# Fitting a helical minibinder to a DsrE family protein

The site on this DsrE family protein from Pasteurellaceae posed a problem of mixed chemistry. Its helices placed hydrophobic side chains among amides and carboxylates, and the adjoining loops were rich in glycine and polar residues. A binder had to cover the nonpolar surface while compensating any polar groups that it stripped of water.

Target sequence: MQKILFILNDSPYGGEKTFNGLRFAINLQEDHGKEVDIKLFCFSDSILSGLAGQNPNEGSNVQQLMDILIAQGAEVKLCTSCVKARGLLDAKLIDGVTLGTLDDVSDWTLWADKVISF

Starting binder, 66 residues: NEEERRLRRLRTAIRRFEEVAEEGPLSESQRADQKENIRHLLKAAKNAGSEEDYNYAEKVFEKYLQ

Structure prediction before any mutation:
Amino acid sequence: MQKILFILNDSPYGGEKTFNGLRFAINLQEDHGKEVDIKLFCFSDSILSGLAGQNPNEGSNVQQLMDILIAQGAEVKLCTSCVKARGLLDAKLIDGVTLGTLDDVSDWTLWADKVISF
Amino acid sequence: NEEERRLRRLRTAIRRFEEVAEEGPLSESQRADQKENIRHLLKAAKNAGSEEDYNYAEKVFEKYLQ
């Protein structure tokens, strides 16, 4: 069992980093799901990926990618201070997404065999 | 319990794809993304051993083939 922590930092829209990180995590879980245990932690603007009600007029729907990853069994947390700094503490989150702290990401980093940042 | 939560979230994800297909026009690139993304849910349902969820995902996928 490979324990893999994905860390996202970039906005879900206007760039490709979050899109590529989510696609990679999904592909790992899909093709190697018996061999991987994936956790995803979102910092900075990437916390927007965890909000419910995403409906872009153009491009890929990042909420759908998040829904897939969670349905595959990944655990997802958003940085609480990052959410707070953006005035989003009362925002509705995707079902299966929770808030986390630096202690959580520290625990997850020590848990992981590999840490991959986007 | 954990398995039941995963199956419930899988069904929710499939339902959201169905709702997107029904709600409005998608660009050609968005339709391509929908096709790719629903295939992930088909595989997730197969890996979970849920024939019911697989058949549901397959029905939704067919909407994007047409």

All structures and binding effects described here were computed, and only experiments could confirm them. Each variant was made from, and compared with, the current lead, which at first was the starting binder. Substitutions always refer to the binder.

## 1. p.Arg9Leu + p.Ala13Arg + p.Arg16Gln

Together, these helix 1 substitutions were predicted to weaken binding greatly and were dropped. In the starting binder, Arg9 lay against target Ile70 and Ala13 against target Asp67, while Arg16 formed a salt bridge with that aspartate and a hydrogen bond to target Gln63. The variant could not be placed reliably on the target. Crowding at position 13 and loss of the salt bridge were both plausible causes, but the effects could not be separated.

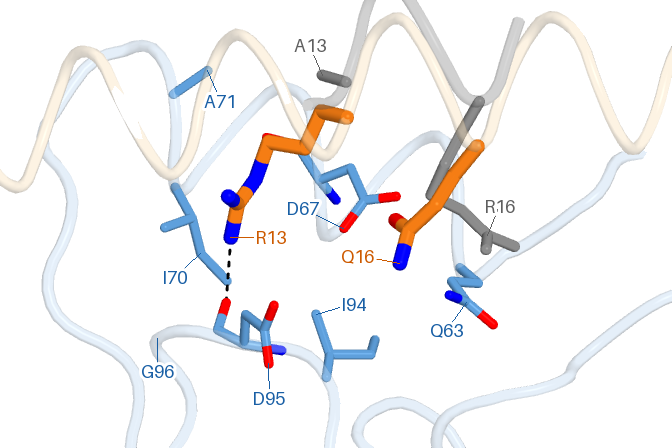
The p.Ala13Arg + p.Arg16Gln substitutions, with old side chains in gray, new ones in orange and target residues, including Gln63, Asp67 and Ile70, in blue. Each close-up shows one of several predicted models, with close polar atoms joined by dashes; the description keeps to bonds found in a majority of the models.

## 2. p.His40Asn

This helix 2 variant was predicted to bind worse, so histidine stayed. Binder His40 had touched target Ile26, Glu30 and Ile68 and hydrogen-bonded to the glutamate; asparagine retained only Ile26. The smaller amide probably could not span both the nonpolar patch and the carboxylate. Gains elsewhere, including a salt bridge from binder Arg8 to target Asp95, did not compensate.

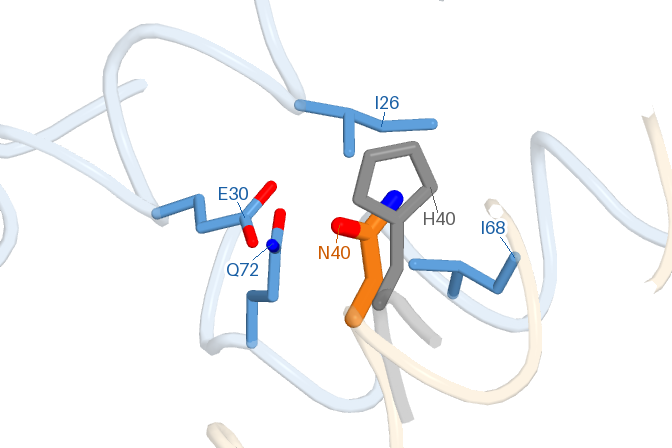
The p.His40Asn substitution beside target Ile26, Glu30, Ile68 and Gln72.

## 3. p.Asp33Glu

Lengthening this helix 2 side chain by a methylene was predicted to strengthen binding greatly, and the variant became the current lead. Both acids rested against target Ser60 and hydrogen-bonded to it, so the local contacts did not explain the gain. Elsewhere, binder Glu23 acquired a hydrogen bond to target Asn55 and binder Arg39 a salt bridge with target Glu30, while binder Gln30 lost its bond to the backbone of target Pro56. The extra reach may have let the binder settle differently while still holding the serine.

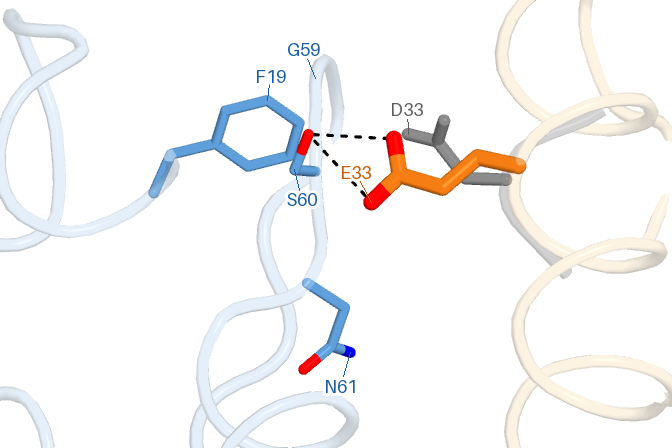
The p.Asp33Glu substitution with target Phe19, Gly59, Ser60 and Asn61.

## 4. p.Asn37Val

With valine here, the design was predicted to bind much worse and was set aside. In the current lead, Asn37 on helix 2 hydrogen-bonded to target Gln64 and leaned on target Ile68. Valine touched both but could not supply the hydrogen bond, and contact between binder Phe17 and target Gln64 also disappeared. Covering the target's amide without offering it a partner was a likely cost.

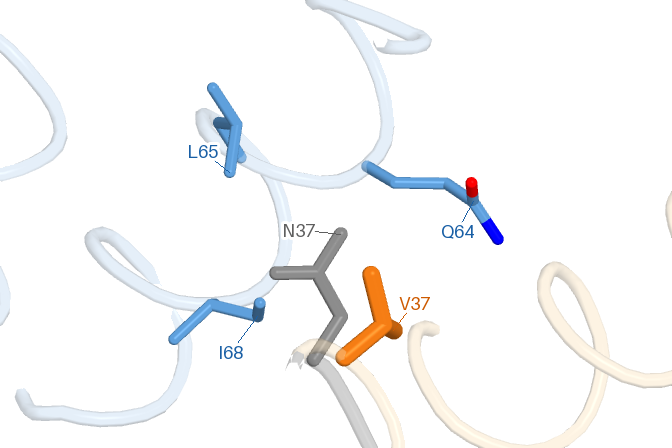
The p.Asn37Val substitution near target Gln64, Leu65 and Ile68.

## 5. p.Gln34Arg

Arginine at this helix 2 position was predicted to weaken binding and was not kept. Binder Gln34 had hydrogen-bonded to target Gln64, whereas arginine found no lasting partner on the target. Neighboring contacts shifted both ways, with the salt bridge from binder Arg39 to target Glu30 among the losses. The longer, charged side chain may have been a poor geometric match for the site.

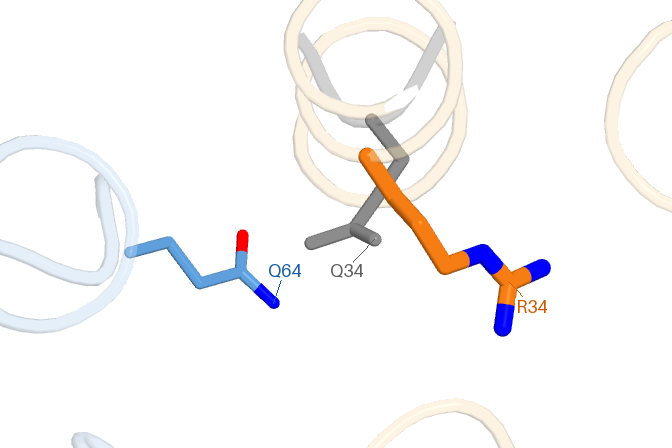
The p.Gln34Arg substitution and target Gln64.

## 6. p.Gln30Glu

Exchanging the amide for an acid was predicted to leave binding about the same, and the current lead stood. Binder Gln30, on helix 2, had hydrogen-bonded to the backbone of target Asn57; glutamate only grazed target Asn57 and Glu58. A new hydrogen bond from binder Arg6 to the backbone of target Gln72 may have offset the loss.

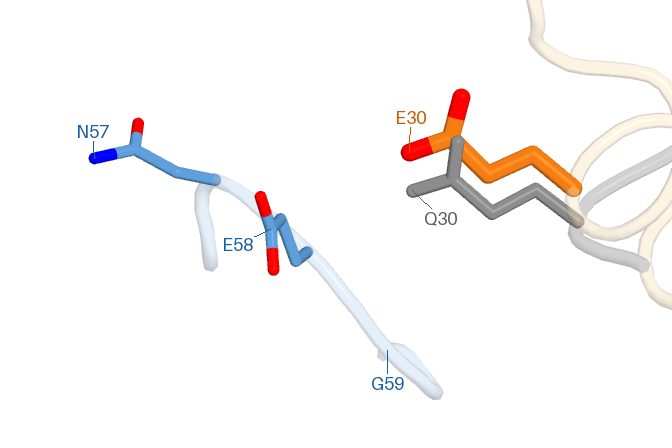
The p.Gln30Glu substitution alongside target Asn57, Glu58 and Gly59.

## 7. p.Arg9Tyr + p.Glu23Gln + p.Glu58Leu

This combination was predicted to bind better, and all three substitutions were carried forward. On helix 1, Tyr9 preserved arginine's contacts with target Ile70 and Gly96 and added target Asp95. Binder Gln23 hydrogen-bonded to target Asn55 just as glutamate had, and binder position 58, on helix 3, had no persistent target contact in either form. Broader coverage by the ring could have helped, as could less negative charge near an acidic site, but no substitution could be credited individually.

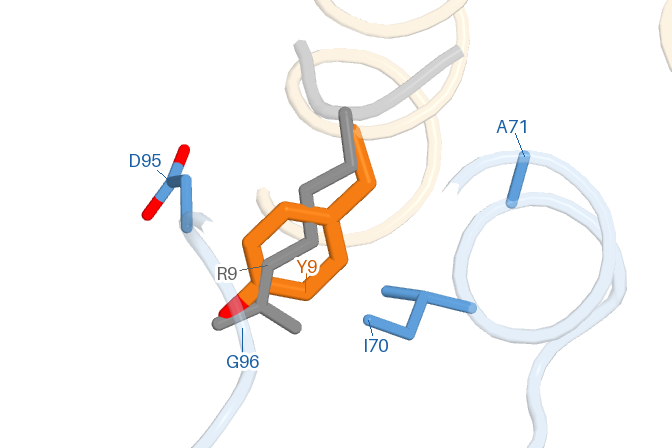
The p.Arg9Tyr substitution with target Ile70, Ala71, Asp95 and Gly96.

## 8. p.Tyr9Pro

The proline variant was predicted to bind worse, so tyrosine remained. Binder Pro9 still met target Ile70 but no longer reached target Asp95 or Gly96. Proline offers less surface and lacks the backbone NH used in helical hydrogen bonding, so both reduced coverage and strain in helix 1 may have contributed.

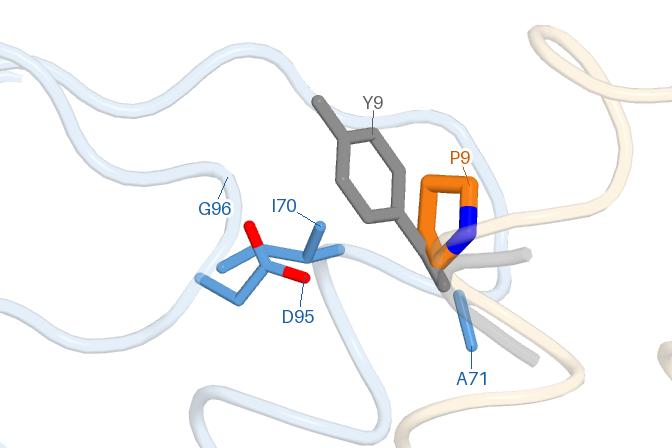
The p.Tyr9Pro substitution near target Ile70, Ala71, Asp95 and Gly96.

## 9. p.Arg16Phe

An aromatic ring at this helix 1 position was predicted to strengthen binding, making this variant the current lead. Binder Arg16 had formed a salt bridge with target Asp67; phenylalanine instead lay across target Asn61, Gln63 and Gln64. Binder Thr12 also gained a hydrogen bond to target Asp95, and target Ile68 gained contact with binder Phe17 while losing binder Leu41. Amide side chains present flat faces and methylene groups to a ring, and that packing was apparently worth more than the ion pair.

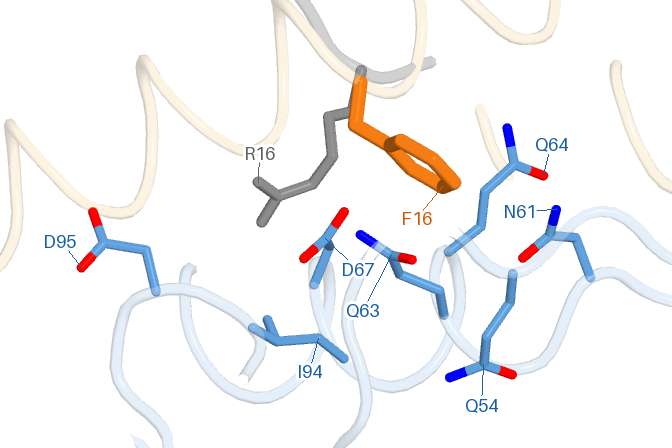
The p.Arg16Phe substitution among target residues including Asn61, Gln63, Gln64 and Asp67.

## 10. p.Thr12Ile + p.Phe16Glu + p.Phe17Leu

This set of helix 1 substitutions was predicted to weaken binding sharply and was discarded. Binder Ile12 still touched target Asp95 but lacked threonine's hydrogen bond, and binder Arg8 lost its salt bridge to the same residue. Binder Glu16 merely brushed target Gln63 and Asp67, while binder Leu17 kept target Gln64 but lost target Ile68. Reduced packing, lost polar bonds and repulsion between carboxylates could all have played a part.

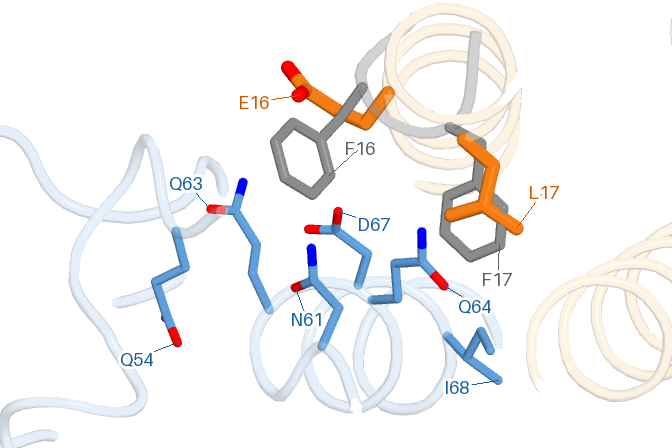
The p.Phe16Glu + p.Phe17Leu substitutions with target Asn61, Gln63, Gln64, Asp67 and Ile68.

## 11. p.Ala44Lys

With lysine on this turn of helix 2, the design was predicted to bind far worse, and alanine was retained. Binder Ala44 had sat against target Ala71, but the variant gave no dependable bound arrangement. Contact between alanines implies closely approaching backbones, which probably left too little room for a long, charged side chain.

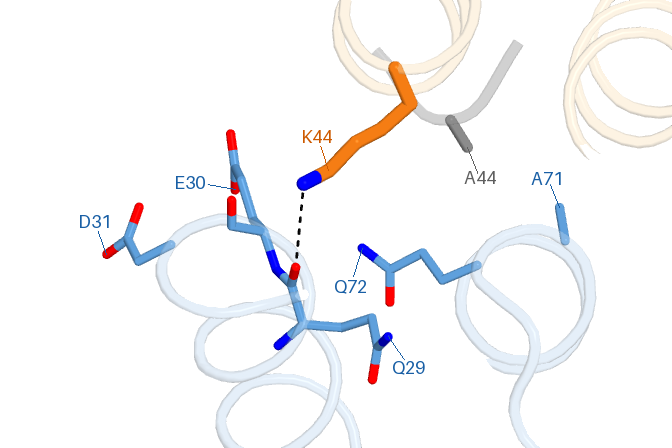
The p.Ala44Lys substitution near target Glu30, Ala71 and Gln72.

## 12. p.Leu41Arg

This substitution was predicted to weaken binding severely and went no further. Binder Leu41, on helix 2, had made only glancing contact with target Ile68, yet with arginine no trustworthy complex emerged. So slight a contact did not explain the size of the effect. Arginine may have brought charge into a nonpolar region or disturbed the packing of the binder's own helices.

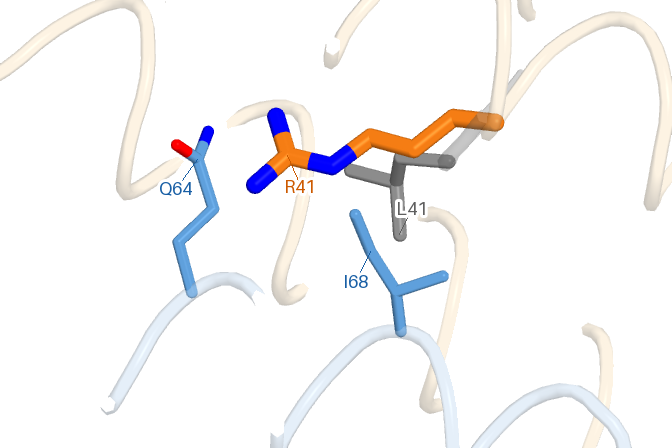
The p.Leu41Arg substitution beside target Gln64 and Ile68.

## 13. p.Lys43Arg

Swapping one basic residue for another was predicted to make little difference to binding, so lysine stayed. Either side chain reached from helix 2 to form a salt bridge with target Glu30, and arginine also paired with target Asp31. The added ion pair may have been worth little in water, or been offset by changes such as binder Phe17 losing target Ile68.

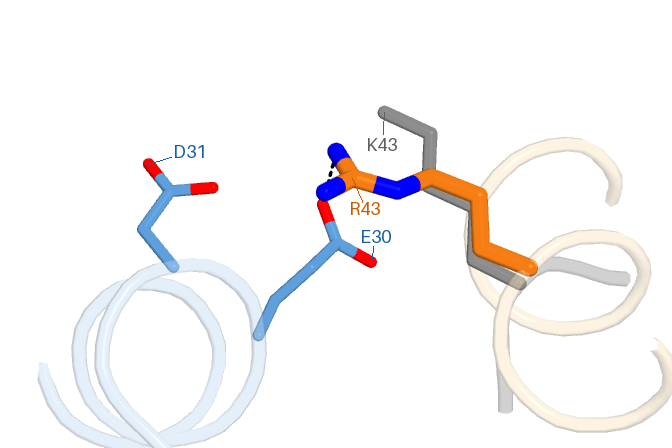
The p.Lys43Arg substitution with target Glu30 and Asp31.

## 14. p.Ala13Thr

The threonine variant was predicted to bind much worse and was not adopted. Both residues lay against target Asp67 and no other contact changed, so the contacts offered no explanation. Threonine is bulkier, β-branched and less favorable in a helix, which suggested that helix 1 needed a close, undistorted approach here.

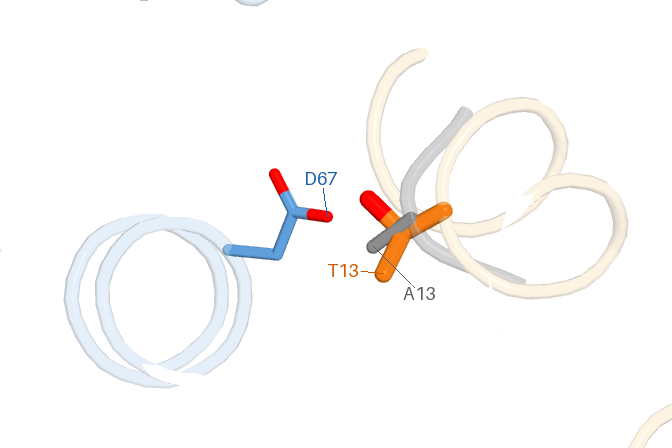
The p.Ala13Thr substitution and target Asp67.

## 15. p.Phe16Leu

Replacing the ring with leucine was predicted to weaken binding, and phenylalanine was kept. Binder Leu16 touched target Gln63 and Gln64 but not target Asn61. The hydrogen bonds from binder Thr12 to target Asp95 and from binder Asn37 to target Gln64 were also lost. Hydrophobicity alone therefore seemed insufficient, with the ring's reach and flat face probably mattering as well.

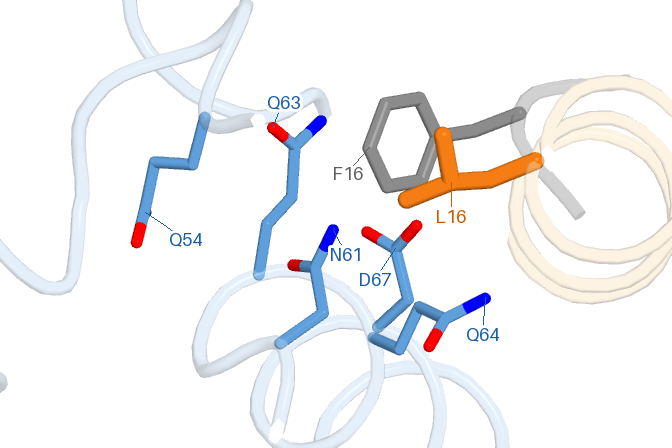
The p.Phe16Leu substitution near target Asn61, Gln63 and Gln64.

## 16. p.Phe17Met

With methionine here, the design was predicted to bind about as well as the current lead, which was retained. Binder Phe17, on helix 1, had contacted target Gln64 and Ile68, and methionine kept only the glutamine. Binder Leu41 meanwhile came against target Ile68, suggesting that neighboring nonpolar residues could share the job of covering it.

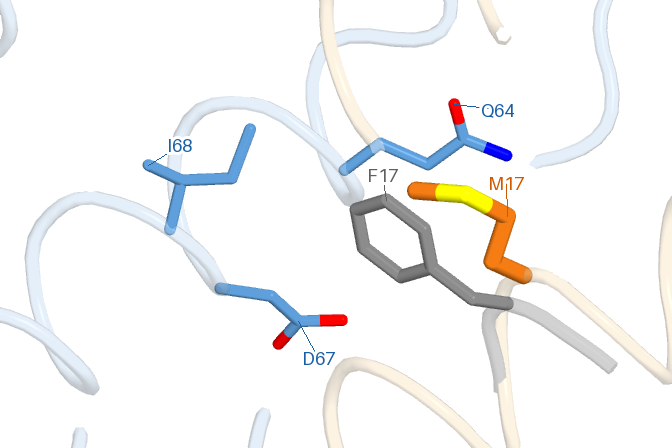
The p.Phe17Met substitution with target Gln64, Asp67 and Ile68.

## 17. p.Leu10His + p.Phe17Tyr + p.Glu33Ile

These substitutions were jointly predicted to weaken binding greatly and were rejected. In the current lead, Leu10 skimmed target Ala71, Phe17 covered target Gln64 and Ile68, and Glu33 hydrogen-bonded to target Ser60. The variant's placement was too uncertain to assign new contacts. An isoleucine side chain cannot bond to the serine, and the other changes added polarity to the nonpolar face of helix 1, but their shares of the loss remained unknown.

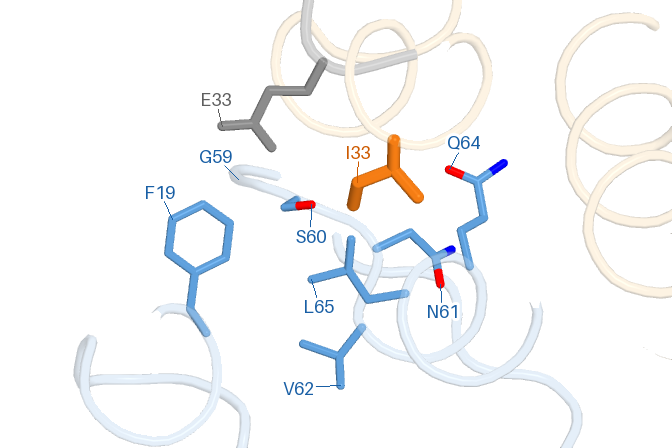
The p.Glu33Ile substitution, with the variant superimposed on the earlier design's pose, near target Phe19, Gly59, Ser60 and Asn61.

## The resulting design and what the target favored

The best design overall came from variant 9 and carried p.Arg9Tyr + p.Arg16Phe + p.Glu23Gln + p.Asp33Glu + p.Glu58Leu. It was predicted to bind far better than the starting binder, and its interface was modelled with confidence.

Final binder: NEEERRLRYLRTAIRFFEEVAEQGPLSESQRAEQKENIRHLLKAAKNAGSEEDYNYALKVFEKYLQ

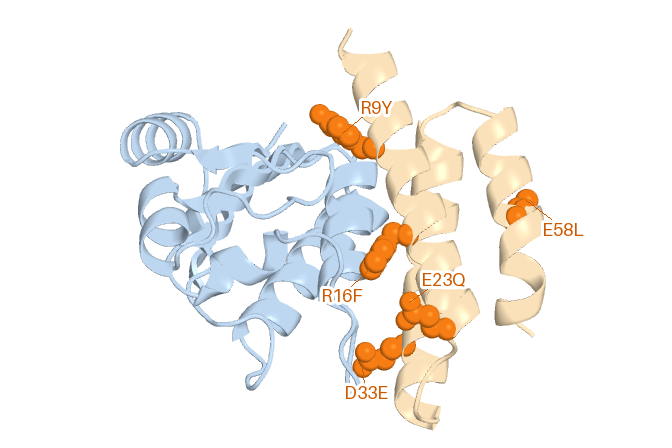
The whole final complex, with the target in pale blue, the binder in pale orange and side chains that differ from the start as orange spheres.

On binder helix 1, the predictions favored broad rings around a small central residue: tyrosine at 9 over target Ile70, Asp95 and Gly96, alanine at 13 against target Asp67, and phenylalanine at 16 across target Asn61, Gln63 and Gln64. Position 17 accepted either phenylalanine or methionine. Binder Arg8 and Thr12 gave target Asp95 polar partners, and binder Gln23 did the same for target Asn55, although none was tested alone.

On helix 2, they favored polar side chains of suitable length: glutamate at 33 for target Ser60, amides at 34 and 37 near target Gln64, and histidine at 40 spanning target Ile26, Glu30 and Ile68. Either lysine or arginine at 43 served target Glu30, and binder position 30 tolerated glutamine or glutamate. Leucine at 41 and alanine at 44 provided nonpolar surface near target Ile68 and Ala71.

The predictions argued against extra bulk at binder position 13, long basic side chains at 34, 41 or 44, proline at 9, leucine in place of the ring at 16, a shorter side chain at 40, and giving up the hydrogen bond at 37. Across this mixed surface, shape and well-placed hydrogen bonds appeared to count for more than additional salt bridges.